The target was a SAM domain-containing protein from Teleostei.

Target sequence: MGHSCDISRMHCGIFVSKRVSLWSVEDVFEWVKDQFPAHTSMLHTAIIQHAISGRALLRLKDYHLEVLGVESEQQQKEILQDLLLLRVQEEINELSDICSATSAGL

Starting nanobody, numbered sequentially along the chain: QLQLVESGGGLVQAGGSMRLSCAASGFISGYVMGWHRQAPGKQRELVAKIFTTITFYDDSVKGRFTISRDNTKNTVYLQMNSLKVEDTAVYYCAANLVGTRFSRTYWGQGTQVTVSS

The predicted pose of the binder on its target:
């Protein structure tokens, strides 16, 4: 019964991922640290200075990355690819939530 | 732990074709699956990745390589056509989850691809 003990949290041995749109600036930094270890210190400073939360992360474009210090077009492309996948997963999660609420007739 | 095992590598003449397979020990449907390669003396580089139906390719292989997956067999493929000597490398399968701040990448041991002129 992993998902019935605390339906919103699923604490029965199941780790529930926080929605990216709810990520704090610190959550964003932890993700960046894991995802782009070679650029951690530069991106840390930029993320703090510009208060890049999950909502902002999901909207970053190439010109934002350049301002944040990612000047290599190839590195910008790689980061934007991972950001696209992050947005796709967020949309899948949002649709799943909408469908679940509709099915419950609620 | 997700375990990944690559197969299908070997020797091929330039202009030829080869298909790599990556068998996963568990379900892959929630992962970004990818192929990376490392040529002698070079750093490992992304070749292609796939998440759901979305694919990305390095510019050097675009139009020649195709990544695909079969979730029912937990297997990812890399079809390599019009092979060039520059494609010679060890090819690694990779998997990682999207949308978690605690993600990690799982790697296979690699399969050698050698393209002779």
């Amino acid at each position: 019964m992993g998902h019935s003990c605390d339906i919103s949290r699923m604490h029965c041995g199941i780790f529930v991922s926080k929605r990216v749109s709810l990520w704090s600036v610190e959550d964003v930094f932890e993700w960046v640290k894991d995802q782009f270890p070679a650029h951690t210190s530069m991106l840390h400073t930029a993320i703090i200075q510009h208060a890049i939360s999950g909502r902002a992360l999901l909207r970053l474009k190439d010109y934002h990355l350049e301002v944040l210090g990612v000047e290599s077009e190839q590195q910008q492309k790689e980061i934007l690819q991972d950001l696209l996948l992050l947005r796709v997963q967020e949309e899948i999660n949002e649709l799943s939530d909408i469908c679940s609420a509709t099915s419950a007739g609620l | 732990q997700l375990q990944l095992v690559e197969s299908g590598g070997g020797l091929v003449q330039a202009g030829g074709s080869m298909r790599l397979s990556c068998a996963a020990s568990g379900f892959i449907s929630g992962y970004v699956m990818g192929w990376h390669r490392q040529a002698p003396g070079k750093q490992r580089e992304l070749v292609a990745k796939i998440f759901t139906t979305i694919t990305f390719y390095d510019d050097s292989v675009k139009g020649r390589f195709t990544i695909s997956r079969d979730n029912t067999k937990n297997t990812v493929y890399l079809q390599m056509n019009s092979l060039k000597v520059e494609d010679t490398a060890v090819y690694y399968c990779a998997a990682n989850l999207v949308g978690t701040r605690f993600s990690r990448t799982y790697w296979g041991q690699g399969t050698q691809v050698t393209v002779s002129s």

All structures and binding outcomes here were computed, and none was measured experimentally.

## Mutant 1: Thr100 to Ser

Put simply, Thr100 to Ser left the binder's predicted grip on the target about as it was. Either side chain at this CDR3 position only grazed target Ser17, Trp23 and Trp31, so the threonine methyl group probably contributed little. The starting design remained the reference, meaning the best design so far.

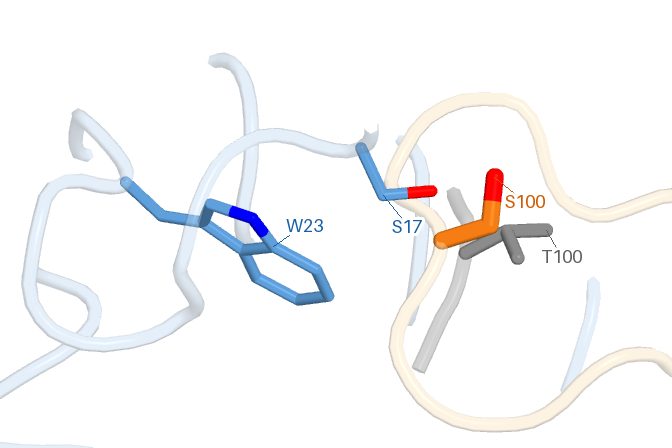
Thr100 to Ser, with the old side chain in gray, the new one in orange, and target Ser17 and Trp23 in blue. Throughout, dashed lines are the polar contacts of just the one model drawn; the discussion ignores those that don't recur across predictions.

## Mutant 2: Lys49 to Leu, Phe51 to Asp

With Lys49 to Leu and Phe51 to Asp in place in CDR2, predicted engagement of the target was far worse than for the reference. Lys49 had formed a salt bridge with target Asp82, and Phe51 had rested against target Leu85, Val88 and Gln89. The mutant could not be placed reliably. Losing a charge pair and pushing a carboxylate toward hydrophobic residues were both plausible causes.

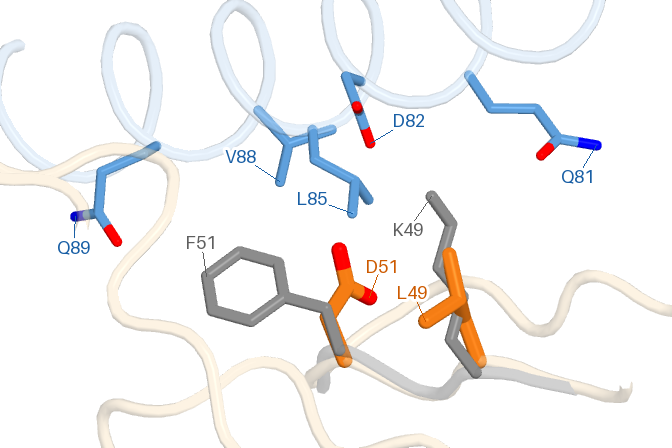
Lys49 to Leu and Phe51 to Asp, laid onto the reference pose, with target Asp82, Leu85, Val88 and Gln89.

## Mutant 3: Ile54 to Phe, Phe56 to His

Ile54 to Phe and Phe56 to His, when placed in the reference, shifted predicted binding very unfavorably. In CDR2, Ile54 had covered target Leu85 and Val88, and Phe56 had covered target Gln81, Leu84 and Leu85. No dependable binding mode emerged. A bulky ring at 54 may have crowded this helical surface, or the more polar histidine may have suited its leucines poorly.

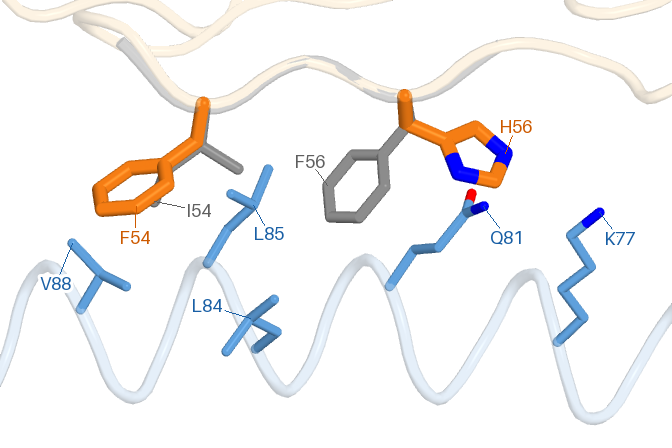
Ile54 to Phe and Phe56 to His, laid onto the reference pose, with target Gln81, Leu84, Leu85 and Val88.

## Mutant 4: Asn96 to Arg, Phe102 to Arg

In silico, the affinity of the mutant carrying Asn96 to Arg and Phe102 to Arg improved over the reference. In CDR3, Asn96 had only brushed target Gln35, and Phe102 had hardly reached target Asp34. Arg96 lay against Gln35 and hydrogen-bonded to the Asp34 backbone, while Arg102 formed a salt bridge with target Glu30.

The backbone of binder Ser103 also gained a hydrogen bond to Asp34, although binder Val98 lost contact with target Leu86. Long, positive side chains seemed to suit this acidic stretch, and both changes were carried forward.

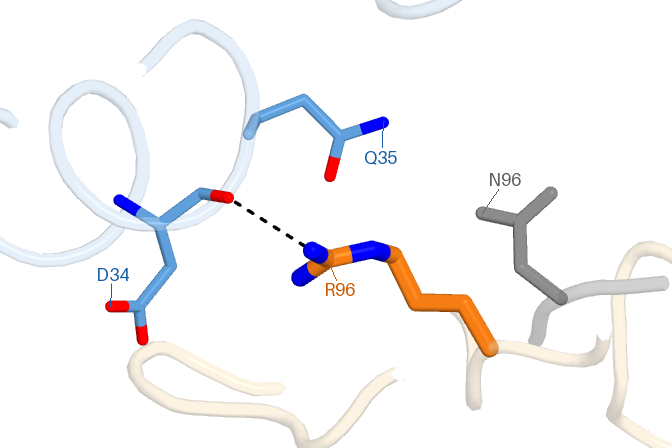
Asn96 to Arg beside target Asp34 and Gln35.

## Mutant 5: Phe51 to Tyr, Arg101 to Ser

With Phe51 to Tyr and Arg101 to Ser introduced, predicted affinity fell. Tyr51 stayed against target Leu85 and hydrogen-bonded to target Gln89, but no longer covered target Val88. In CDR3, Ser101 kept the contacts with target Trp23, Asp27 and Trp31, except for the salt bridge to Asp27. Binder Arg102 also lost its salt bridge, and binder Ser103 its hydrogen bond. The cost could not be assigned to either change alone.

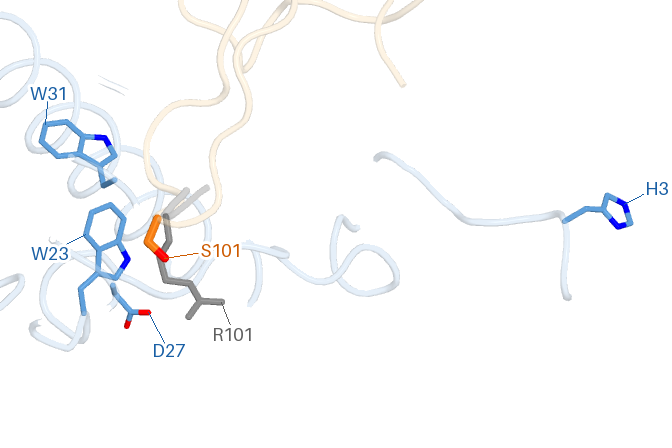
Arg101 to Ser beside target Trp23, Asp27 and Trp31.

## Mutant 6: Arg96 to His, Arg101 to Asp

Put simply, Arg96 to His with Arg101 to Asp was predicted to make the binder stick far less tightly. The model gave no trustworthy placement. Histidine was perhaps too short to reach the target Asp34 backbone as Arg96 had, and Asp101 would have faced a like charge in target Asp27, the former partner of Arg101.

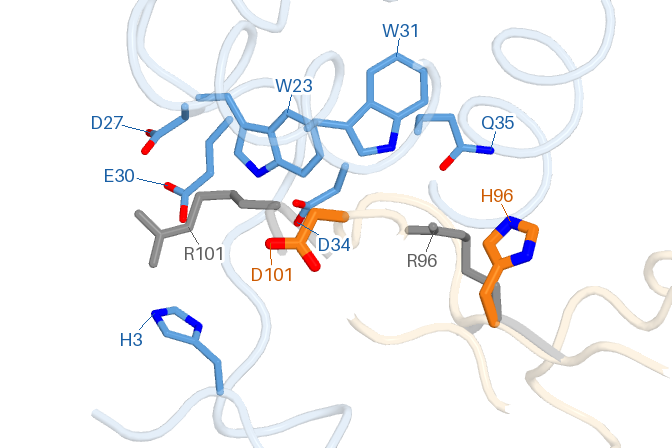
Arg96 to His and Arg101 to Asp, laid onto the reference pose, with target Trp23, Asp27, Asp34 and Gln35.

## Mutant 7: Val98 to Thr, Arg101 to Pro

With Val98 to Thr and Arg101 to Pro in place, the modelled binder engaged the target better than the reference did. Val98 had touched target Leu85 and Gln89. Thr98 kept the latter contact and added a hydrogen bond from its backbone to target Trp31.

Pro101 retained the packing against target Trp23 and Asp27 and the backbone bond to Trp31. It gave up the Asp27 salt bridge but also removed a positive charge near target Lys18. That relief, a stiffer loop or the new hydrogen bond may have helped. Both changes were kept, although binder Arg102 lost its salt bridge to target Glu30.

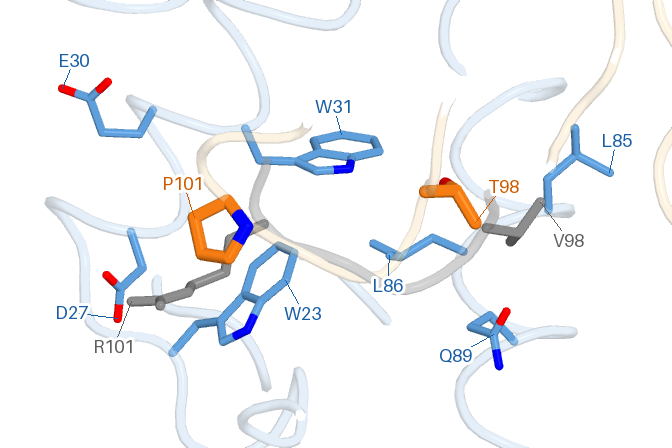
Val98 to Thr and Arg101 to Pro among target Trp23, Asp27, Trp31, Leu85 and Gln89.

## Mutant 8: Arg96 to Gln, Arg102 to Asn

Arg96 to Gln and Arg102 to Asn, when placed in the reference, shifted computed binding unfavorably. Gln96 only skimmed target Asp34 and Gln35, both hydrogen-bond partners of Arg96. Asn102 stayed against target Glu30 and added a backbone hydrogen bond to Asp34. This apparently did not offset the losses, which included binder Thr98's bond to target Trp31 and binder Pro101's contact with target Asp27.

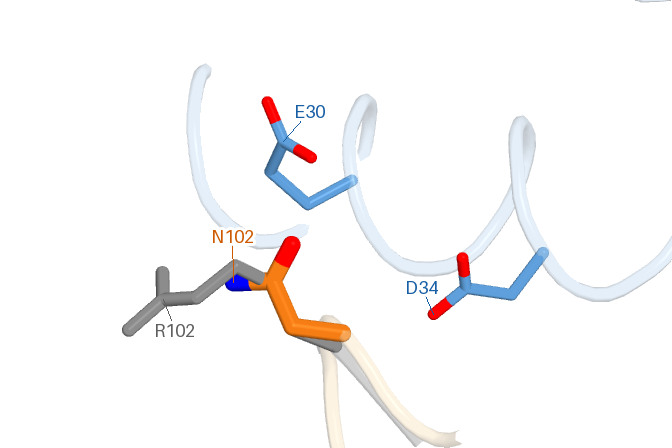
Arg102 to Asn beside target Glu30 and Asp34.

## Mutant 9: Ser29 to Arg, Ser103 to Met

In silico, affinity with Ser29 to Arg and Ser103 to Met declined relative to the reference. Position 29 in CDR1 made no lasting target contact in either form, and Met103 kept the backbone hydrogen bond to target Asp34. Binder Thr98 lost its bond to target Trp31, but contacts at the changed positions did not explain the decline.

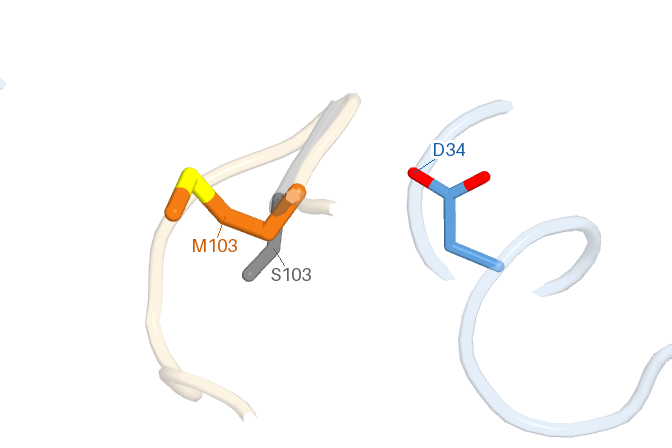
Ser103 to Met beside target Asp34.

## Mutant 10: Arg96 to Phe

With Arg96 to Phe introduced, the binder's expected affinity fell. The ring still leaned on target Gln35 but could not replace arginine's hydrogen bonds to that residue and the target Asp34 backbone. Binder Phe51 gained contact with target Ile92, while binder Thr98 lost its bond to target Trp31. This single change suggested that packing alone was not enough at position 96.

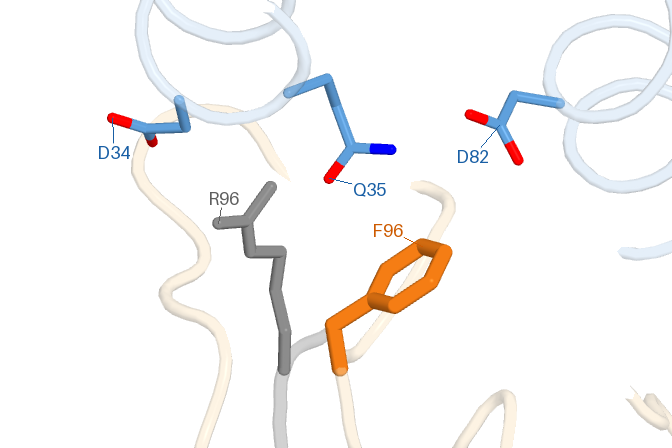
Arg96 to Phe beside target Asp34, Gln35 and Asp82.

## Mutant 11: Arg96 to Thr, Thr100 to Leu

Put simply, Arg96 to Thr with Thr100 to Leu loosened the binder's predicted hold. Thr96 scarcely reached target Gln35 and lacked arginine's hydrogen bonds, and binder Thr98 again lost its bond to target Trp31. Leu100, like threonine, only grazed target Ser17, Trp23 and Trp31. Position 96 was the likelier cause, though this mutant did not isolate it.

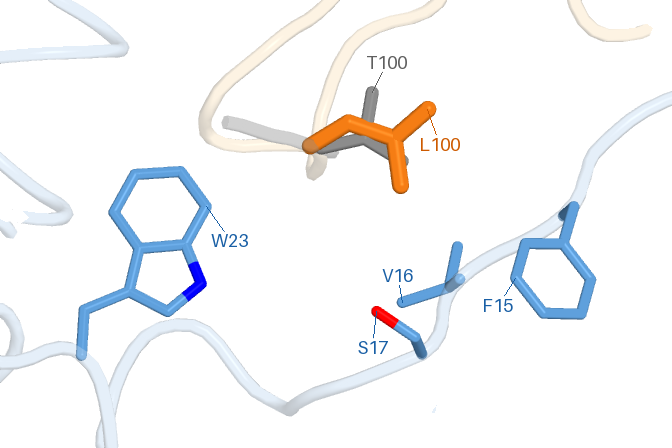
Thr100 to Leu near target Phe15, Val16, Ser17 and Trp23.

## Mutant 12: Val32 to Gly

With Val32 to Gly in place, predicted engagement was far worse than for the reference. This CDR1 valine had sat against target Leu85, and without it the complex could not be modelled with confidence. Glycine may have left a gap in the hydrophobic contact or made the loop too flexible.

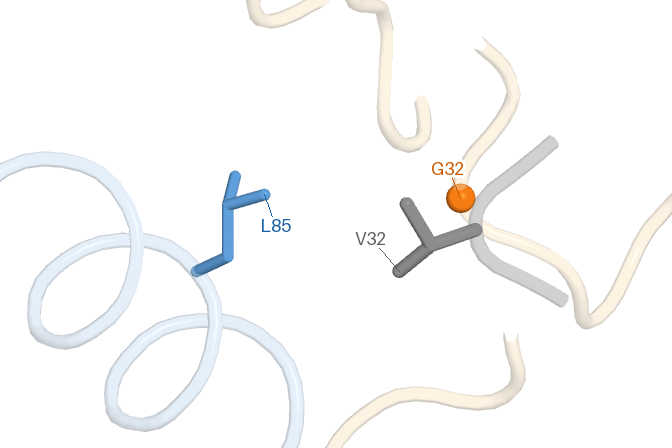
Val32 to Gly beside target Leu85.

## Mutant 13: Ser103 to His

Ser103 to His, when placed in the reference, shifted modelled binding unfavorably. The backbone hydrogen bond to target Asp34 persisted, binder Leu97 gained contact with target Phe15, and binder Gly99 gained a backbone bond to target Ser17. These contacts did not account for the result, although it echoed the mutant with a bulky methionine here.

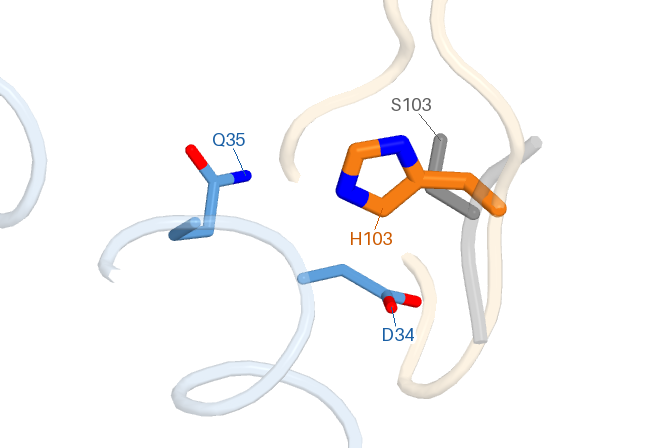
Ser103 to His beside target Asp34 and Gln35.

## Mutant 14: Thr98 to Asn

In silico, the affinity of the Thr98 to Asn mutant improved over the reference. Threonine's backbone bond to target Trp31 and contact with target Gln89 gave way to packing against target Leu85 and a hydrogen bond to its backbone. Binder Phe51 also reached target Ile92.

The asparagine amide seemed well placed to grip the helix backbone, and the Trp31 bond lost in several earlier mutants appeared dispensable. This mutant became the reference.

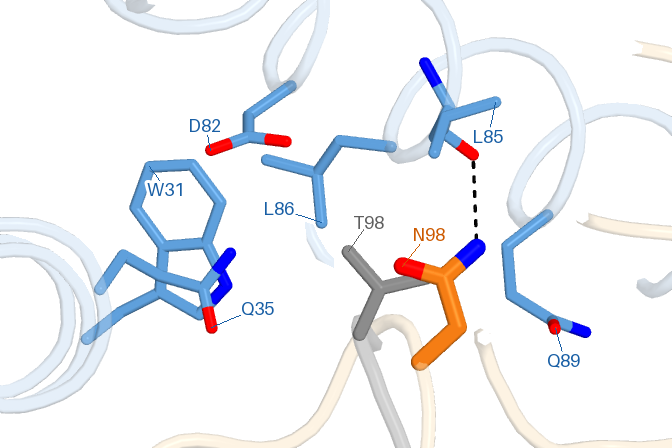
Thr98 to Asn among target Trp31, Leu85 and Gln89.

## Mutant 15: Arg96 to Met, Gly99 to Ser

With Arg96 to Met and Gly99 to Ser introduced, computed affinity fell sharply. Met96 touched target Gln35 without arginine's hydrogen bonds, and binder Arg102 lost a backbone bond to target Asp34. Ser99 settled against target Gln89, which glycine had only brushed, and binder Asn98 and Pro101 gained backbone bonds to target Trp31. Losing Arg96 probably hurt, and replacing glycine may also have strained CDR3.

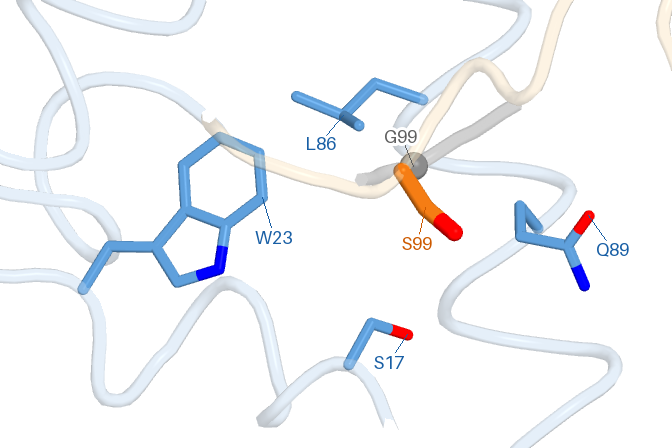
Gly99 to Ser among target Ser17, Trp23, Leu86 and Gln89.

## Mutant 16: Thr52 to Tyr

Put simply, Thr52 to Tyr was predicted to leave the binder sticking about as before. The CDR2 tyrosine lay against target Ile92, which threonine had hardly reached. Binder Ile54 and Leu97 gained contacts with target Leu84 and Phe15, respectively, while binder Phe51 drew away from target Gln89. The extra packing brought no clear benefit, and the change was not kept.

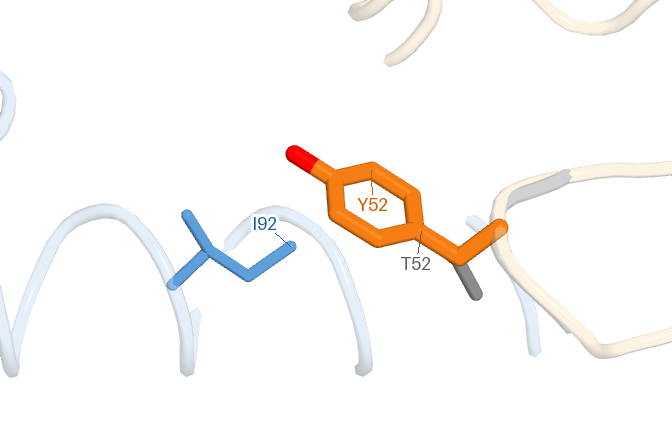
Thr52 to Tyr beside target Ile92.

## Mutant 17: Asn98 to Leu

With Asn98 to Leu in place, the modelled binder engaged the target far worse than the reference did. Leu98 contacted target Leu85 and Leu86 and made a backbone bond to target Trp31, but the hydrogen bond to the Leu85 backbone was gone.

Binder Arg96 gained a salt bridge to target Asp82, and binder Leu97 met target Phe15. However, binder Phe51 left target Ile92, and binder Arg102 lost a salt bridge to target Asp27. Because leucine and asparagine are similar in shape, the result pointed to the value of the polar amide.

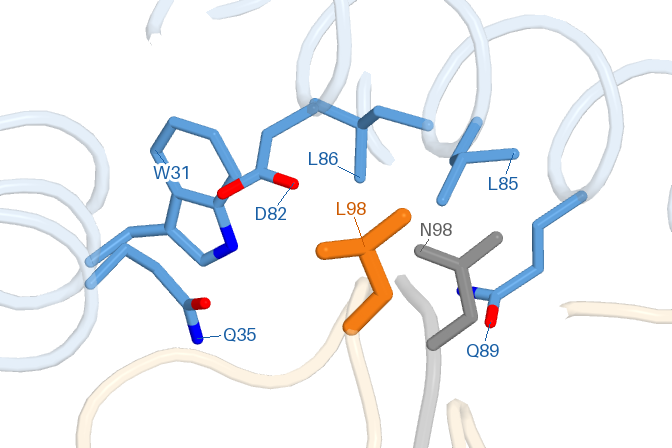
Asn98 to Leu among target Trp31, Asp82, Leu85 and Leu86.

## The final design and what the target favored

The best design was mutant 14, which differed from the start by Asn96 to Arg, Val98 to Asn, Arg101 to Pro and Phe102 to Arg, all in CDR3. Its predicted binding was far better than that of the start, and its interface was modelled with moderate confidence.

Final sequence: QLQLVESGGGLVQAGGSMRLSCAASGFISGYVMGWHRQAPGKQRELVAKIFTTITFYDDSVKGRFTISRDNTKNTVYLQMNSLKVEDTAVYYCAARLNGTPRSRTYWGQGTQVTVSS

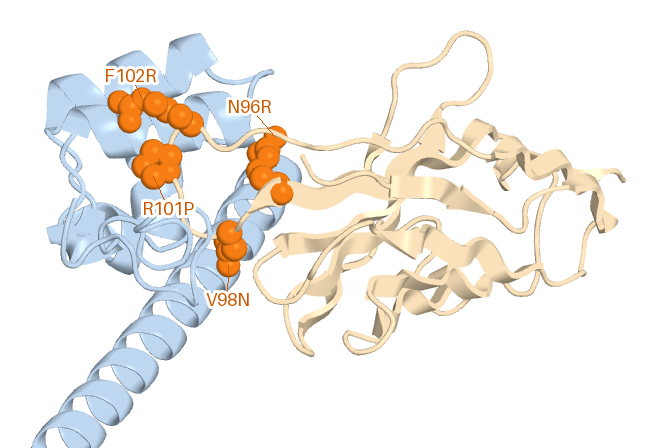
The whole final complex, with the target in pale blue, the binder in pale orange and side chains that differ from the start as orange spheres.

The predictions favored hydrophobic cover for the target helix around Leu85 and Val88, supplied by binder Val32, Phe51, Ile54 and Phe56. Beside this patch, binder Lys49 and framework Asp59 paired with target Asp82 and Lys77, respectively.

In CDR3, they favored a long hydrogen-bond donor, Arg96, against target Asp34 and Gln35, and a small amide, Asn98, against the target Leu85 backbone. A small Ser103 fared better than histidine. Binder Pro101 suited target Trp23 and Asp27, and binder Arg102 suited target Asp27 and Glu30, although neither was tested alone. Binder positions 52 and 100 tolerated tyrosine and serine, respectively, without gain.

The predictions argued against removing the binder's side chain at 32, replacing Arg96, putting leucine at 98 or adding bulk at 103. They also disfavored every paired change that made binder Phe51 or Phe56 more polar.